User: The target is the probable RNA-binding protein EIF1AD from Bemisia tabaci, possibly just one domain: MTEPTAEQKIVKILSGKGNYLHEAELPDKTKFLISMPSKFRRNVWIKNGDFVIVDPIKEGNKVKGEISKVLTKDYIKYLRTANCWPEEFDEVKNEVSNRPPIEDSYSSSSSSDSE

The starting design is a nanobody, numbered sequentially along its chain: QVQLQESGGGLVQAGGSLRLSCAASGGTISTYNMAWFRQAPGKAREFAAGIYGDSGITDYEDSVKGRFTISRDNAKNTMYLQMNSLKPEDTAVYYCAAVEDDIWTPLFKPSNYDYWGKGTQVTVSS

A model of the two together, with the target as the first chain:
């Protein structure tokens, strides 16, 4: 596992676009198309929400990068420990799955109203 | 060099629809990143929707996703904003903006745009 070079970018996959193209975004929400190189097409599976390292394409018209590496969970852990992981991609999940239910253990909890 | 002219604003009831147009002259819109920004009274101008020039990738502010659709007609050199399910908080002056698509930039930053229209008023009554 290696760290990204200064020219490479870590991006998040947003959707597939056919013809081995994907819509991806940078941590700053810049969006662009990236291509999957032929060497990956038969044996690499990419889904929405996956992360990849891309090489910028200097003179593409629509396509701004080419996938260099598909990042597995272990690779992402490595990049975090190496301080190479963009914090924008680590947005904390919402707590909607379980409600905060601290309602009835105290008979009068209305005194703790807040804005 | 590029000149932008908005039209299609007006007064509409909540739940209604409007389509804004941004006609461009002095340049070909297919080579420009373009966006709609809006400014409510007393507030900062904020991003609503944008489209990249050569890729055609779109982006939307969260509050308008699913209700607004940006598109363009290259033959007419015109960008559109279809606004459906309008709400009173959508009331604002809407501006179109453009910049040449030659570098990696996000669509949402007003400072990235060189050319601006004069704006069209959209008012959504409750």
């Amino acid at each position: 596992m290696t760290e990204p070079t200064a020219e490479q970018k870590i991006v998040k996959i947003l959707s597939g676009k056919g013809n081995y193209l994907h819509e991806a975004e940078l941590p700053d929400k810049t969006k662009f198309l990236i291509s999957m190189p032929s060497k990956f097409r038969r044996n690499v599976w990419i889904k929405n929400g996956d992360f990849v390292i891309v090489d910028p394409i200097k003179e593409g018209n629509k396509v701004k990068g080419e996938i260099s590496k598909v990042l597995t969970k272990d690779y992402i852990k490595y990049l975090r420990t190496a301080n190479c992981w963009p914090e924008e991609f680590d947005e904390v999940k919402n707590e909607v799955s379980n409600r905060p239910p601290i309602e009835d253990s105290y008979s009068s909890s209305s005194s703790s109203d807040s804005e | 060099q590029v000149q932008l002219q908005e039209s299609g604003g007006g007064l509409v009831q909540a739940g209604g629809s409007l389509r804004l147009s941004c006609a461009a002259s002095g340049g070909t819109i297919s080579t420009y990143n373009m966006a709609w920004f809006r400014q409510a009274p007393g507030k900062a101008r904020e991003f609503a929707a944008g489209i990249y020039g050569d890729s055609g990738i779109t982006d939307y502010e969260d509050s308008v996703k699913g209700r607004f659709t940006i598109s363009r007609d290259n033959a007419k050199n015109t960008m559109y904003l279809q606004m459906n399910s309008l709400k009173p908080e959508d009331t604002a002056v809407y501006y179109c903006a453009a910049v040449e698509d030659d570098i990696w930039t996000p669509l949402f930053k007003p400072s990235n745009y060189d050319y601006w229209g004069k704006g069209t008023q959209v008012t959504v009554s409750s």

How does it sit on the target?

Reply: The predictions cannot place it with confidence. All structures and outcomes here are computed, and none is measured. Each mutant is compared with the reference, the best design so far, which is initially this one.

User: What does proline in place of Ser55, in the binder's CDR2, do?

Reply: Predicted affinity decreases. Proline restricts the backbone, but neither design has a reliable pose, so no contact explains the loss.

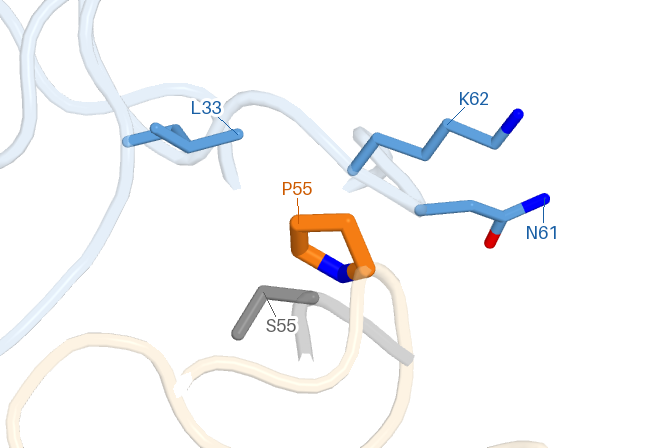
Proline in place of Ser55, with the old side chain gray, the new one orange, and target residues Leu33, Asn61 and Lys62 blue. Only one of the repeated predictions is pictured each time, with dashes for its possible hydrogen bonds; the discussion ignores those that don't recur across predictions.

User: And phenylalanine in place of Tyr52, also in CDR2?

Reply: The modelled interaction gets weaker. The ring stays and its hydroxyl goes, but with both poses uncertain, the hydroxyl's role is unclear.

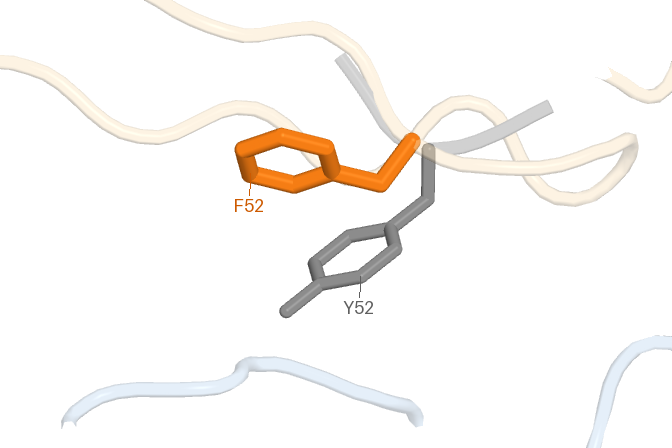
Phenylalanine in place of Tyr52, the old binder overlaid on the new pose, with no target residue close enough to draw.

User: What about glycine in place of Asp102, in CDR3?

Reply: The modelled interface improves, and this mutant becomes the reference. The nanobody now has a credible pose, although Gly102 makes no consistent contact with the target. Removing a charge or freeing the backbone may help the loop settle.

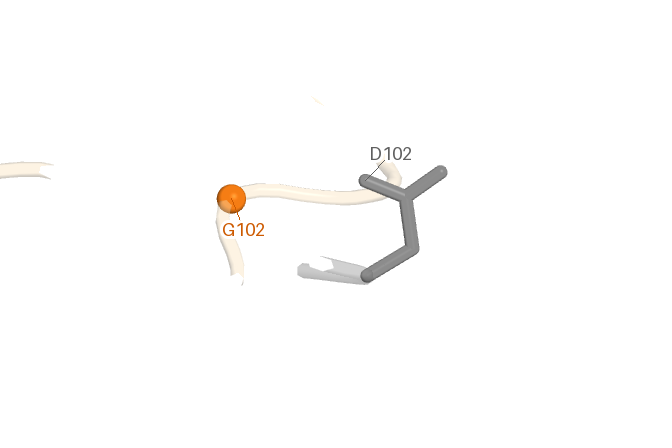
Glycine in place of Asp102, the old binder overlaid on the new pose, with no target residue close enough to draw.

User: How does glutamate in place of Asp54, in CDR2, fare?

Reply: Predicted affinity is essentially unchanged, so the reference stays. Asp54 rests against the target's Lys62 and forms a salt bridge with Lys64. The pose shifts, and the longer glutamate meets Asn61 instead, apparently an even trade.

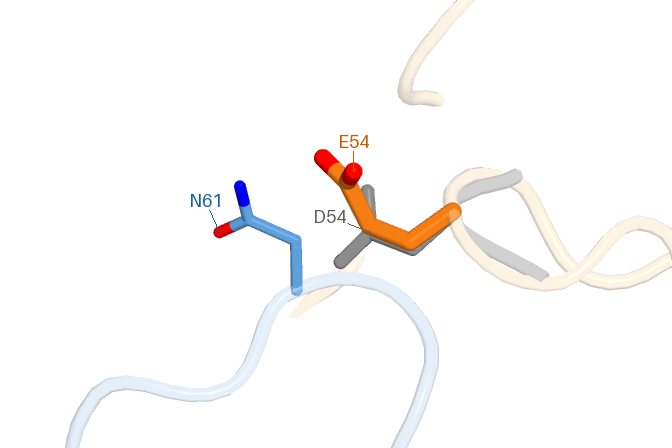
Glutamate in place of Asp54 beside target Asn61, with the old binder overlaid on the new pose.

User: What happens with tryptophan in place of Asp59, in the same loop?

Reply: The modelled interface deteriorates sharply. Asp59 lies against the target's Lys31 and pairs with its positive charge. A bulky, neutral ring cannot make that salt bridge, and the pose becomes uncertain.

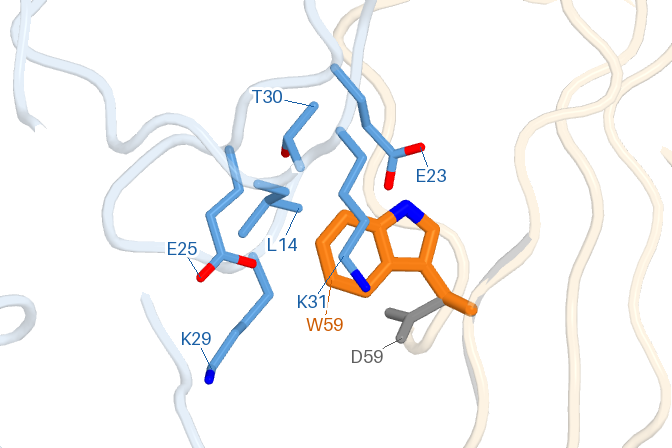
Tryptophan in place of Asp59, overlaid on the reference pose near target Glu23, Lys29 and Lys31.

User: And tyrosine in place of Pro106, in CDR3?

Reply: Predicted affinity decreases greatly. Pro106 only grazes the target's Asp28, Lys29 and Thr30, and the mutant has no dependable pose. There may be too little room for an aromatic ring.

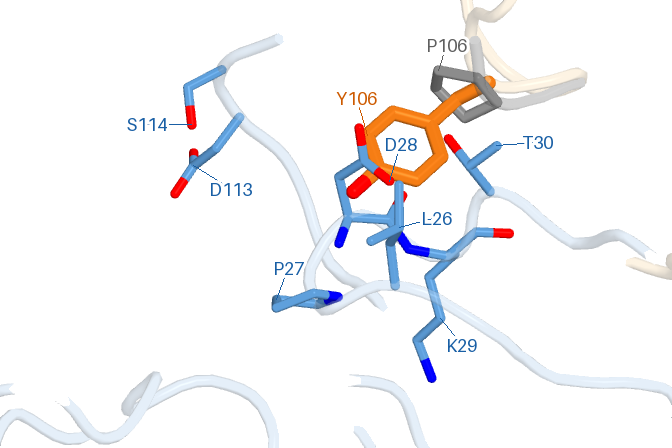
Tyrosine in place of Pro106, overlaid on the reference pose near target Asp28, Lys29 and Thr30.

User: What does arginine in place of Tyr52 do?

Reply: The modelled interaction gets much weaker, with no clear pose left. Tyr52 packs against the target's Lys31 and hydrogen-bonds to its backbone. A flexible, positive side chain probably suits that lysine poorly. Since phenylalanine also loses ground, both ring and hydroxyl may matter.

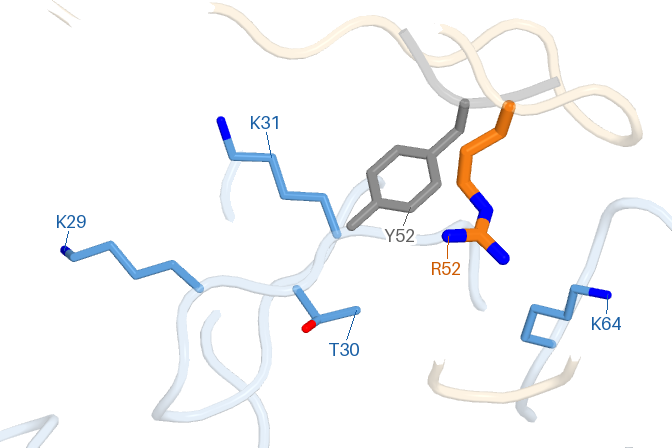
Arginine in place of Tyr52, with target Lys29, Thr30, Lys31 and Lys64.

User: How about glycine in place of Asp59?

Reply: Predicted affinity decreases steeply, and confidence in the pose is lost. Glycine has no side chain to reach the target's Lys31. With both tiny and bulky replacements faring badly, the missing salt bridge is the likely common cause.

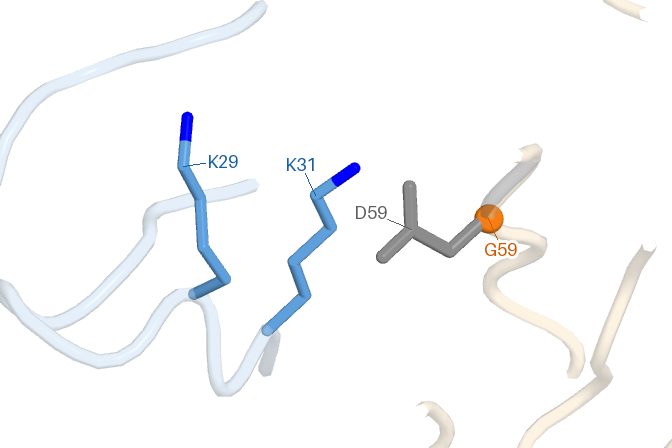
Glycine in place of Asp59, overlaid on the reference pose near target Lys29 and Lys31.

User: What comes of proline in place of Thr105, in CDR3?

Reply: The modelled interface deteriorates badly, leaving no trustworthy pose. Thr105 just brushes the target's Thr30, which hardly explains so large a loss. Proline may force an unsuitable bend in the loop.

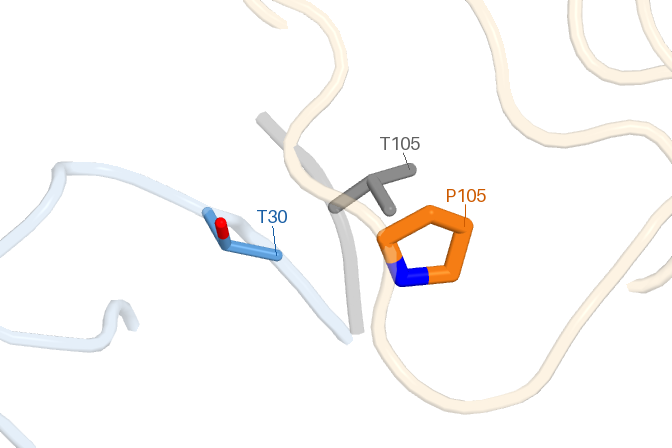
Proline in place of Thr105, beside target Thr30.

User: And asparagine in place of Ile57, in CDR2?

Reply: The modelled interaction gets far weaker. Ile57 nestles against Glu23, Lys31, Phe32 and Leu33 on the target's strands, while the mutant cannot be placed reliably. A polar amide is probably a poor substitute against hydrophobic residues and the carbon stems of charged ones.

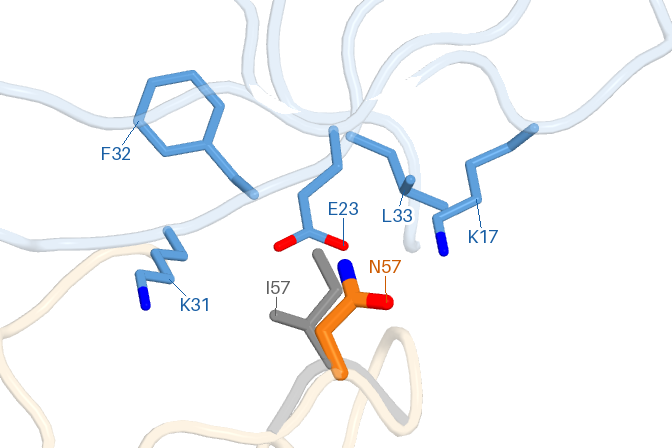
Asparagine in place of Ile57, overlaid on the reference pose near target Glu23, Lys31, Phe32 and Leu33.

User: What about phenylalanine in place of Pro106?

Reply: Predicted affinity decreases by a wide margin. Proline's light touch on the target's Asp28, Lys29 and Thr30 gives way to an uncertain pose. This echoes tyrosine, pointing to ring bulk rather than the hydroxyl as the trouble.

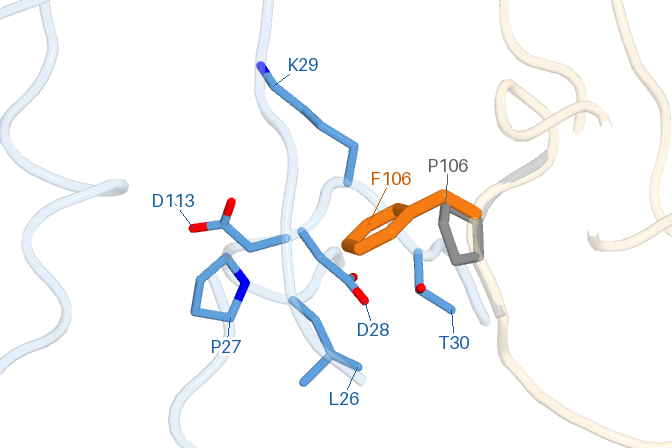
Phenylalanine in place of Pro106, overlaid on the reference pose near target Asp28, Lys29 and Thr30.

User: How does arginine in place of Ser55 turn out?

Reply: The modelled interface deteriorates severely, and no convincing pose remains. Ser55 sits against the target's Leu33, where a long, charged side chain may not fit. Together with the proline result, this suggests a need for something small that leaves the backbone free.

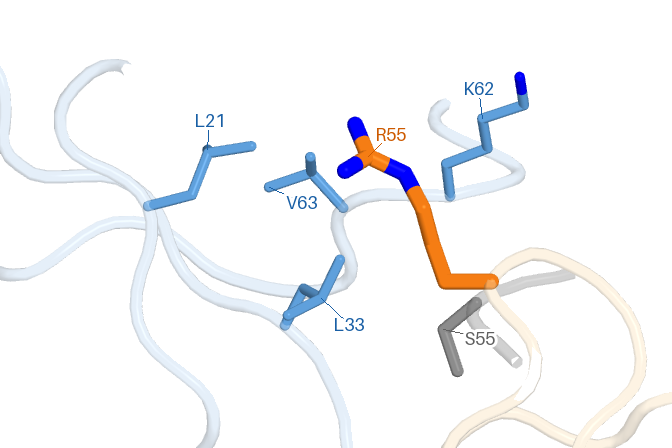
Arginine in place of Ser55, with target Leu21, Leu33, Lys62 and Val63.

User: And serine in place of Pro106?

Reply: Predicted affinity increases greatly, making this the reference, with Gly102 retained. Serine only skims the target's Asp28 and Thr30, losing proline's touch on Lys29. However, the pose shifts and packing appears elsewhere: binder Tyr52 meets target Thr30, Ile103 meets Pro56, and Trp104 meets Val54. A small, less rigid residue plausibly lets CDR3 seat itself where the aromatic rings would obstruct it.

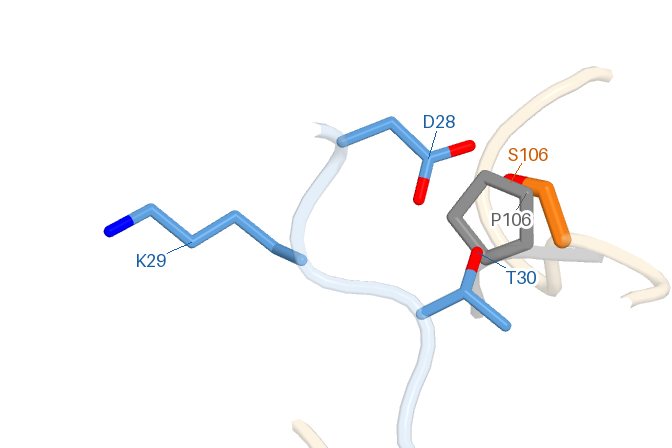
Serine in place of Pro106, with target Asp28, Lys29 and Thr30.

User: What does glutamate in place of Asp54 do in this reference?

Reply: The modelled interaction gets stronger, and the replacement is carried forward with Gly102 and Ser106. Here Asp54 contacts only the target's Lys62, whereas glutamate keeps that contact and reaches Asn61 too. Earlier it gave up Lys62 and a salt bridge, which may explain why the same replacement brought no gain then.

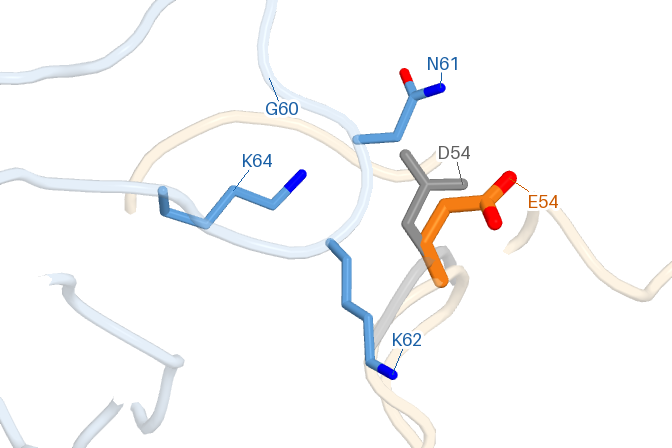
Glutamate in place of Asp54, with target Gly60, Asn61, Lys62 and Lys64.

User: What about leucine in place of Ile103, in CDR3?

Reply: The modelled interface holds about level, so the reference keeps isoleucine. Both residues rest on the target's Pro56, and leucine also touches Lys64 without evident benefit. Either hydrophobic shape seems to serve.

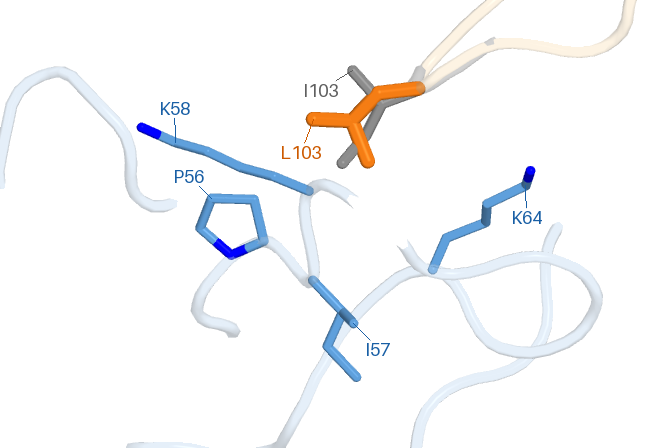
Leucine in place of Ile103, with target Pro56, Ile57, Lys58 and Lys64.

User: And threonine in place of Phe108, in the same loop?

Reply: Predicted affinity decreases, and phenylalanine stays. Its ring leans on the target's Lys29, probably along the lysine's carbon chain. The shorter threonine keeps no lasting contact with the target.

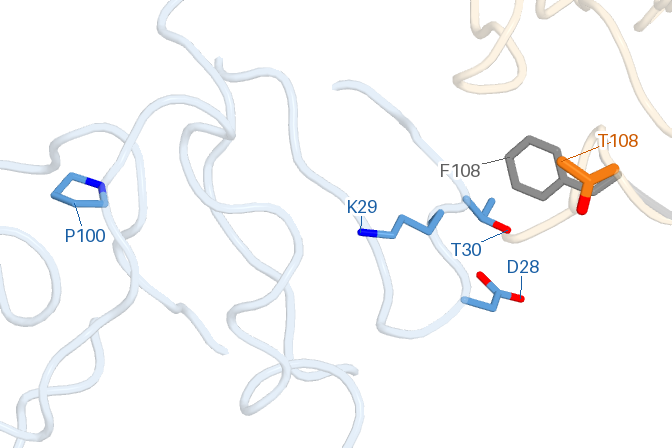
Threonine in place of Phe108, with target Asp28, Lys29 and Thr30.

User: Which design is best overall?

Reply: The one combining Glu54, Gly102 and Ser106. Its modelled interface is confident, and its predicted affinity is far above the starting design's: QVQLQESGGGLVQAGGSLRLSCAASGGTISTYNMAWFRQAPGKAREFAAGIYGESGITDYEDSVKGRFTISRDNAKNTMYLQMNSLKPEDTAVYYCAAVEDGIWTSLFKPSNYDYWGKGTQVTVSS

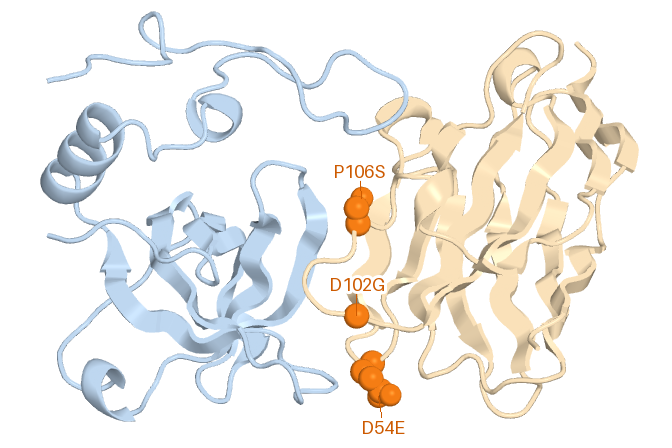
The final complex, with the target pale blue, the binder pale orange, and side chains that differ from the start as orange spheres.

User: What does this target want from a binder?

Reply: The predictions favor a CDR2 that surrounds the target's Lys31, with tyrosine at binder position 52 for packing and a backbone hydrogen bond, hydrophobic isoleucine at 57, and aspartate at 59 for the salt bridge. Small Ser55 suits target Leu33, and Glu54 reaches target Asn61 and Lys62 once Ser106 is present.

In CDR3, they favor isoleucine or leucine at 103 against target Pro56, an aromatic ring at 108 against Lys29, and small, flexible residues at 102 and 106. Binder Trp104 packs against the target's Lys9, Leu26, Phe32, Val54, Pro56 and Lys64, and binder Asp101 forms a salt bridge with Lys64, though neither is tested by a replacement. Also untested is framework Asp62, which lies near the like charge of target Glu95.

The predictions disfavor arginine at 52 or 55, phenylalanine at 52, proline at 55 or 105, aromatic bulk at 106, a polar amide at 57, and losing the acid at 59 or the ring at 108.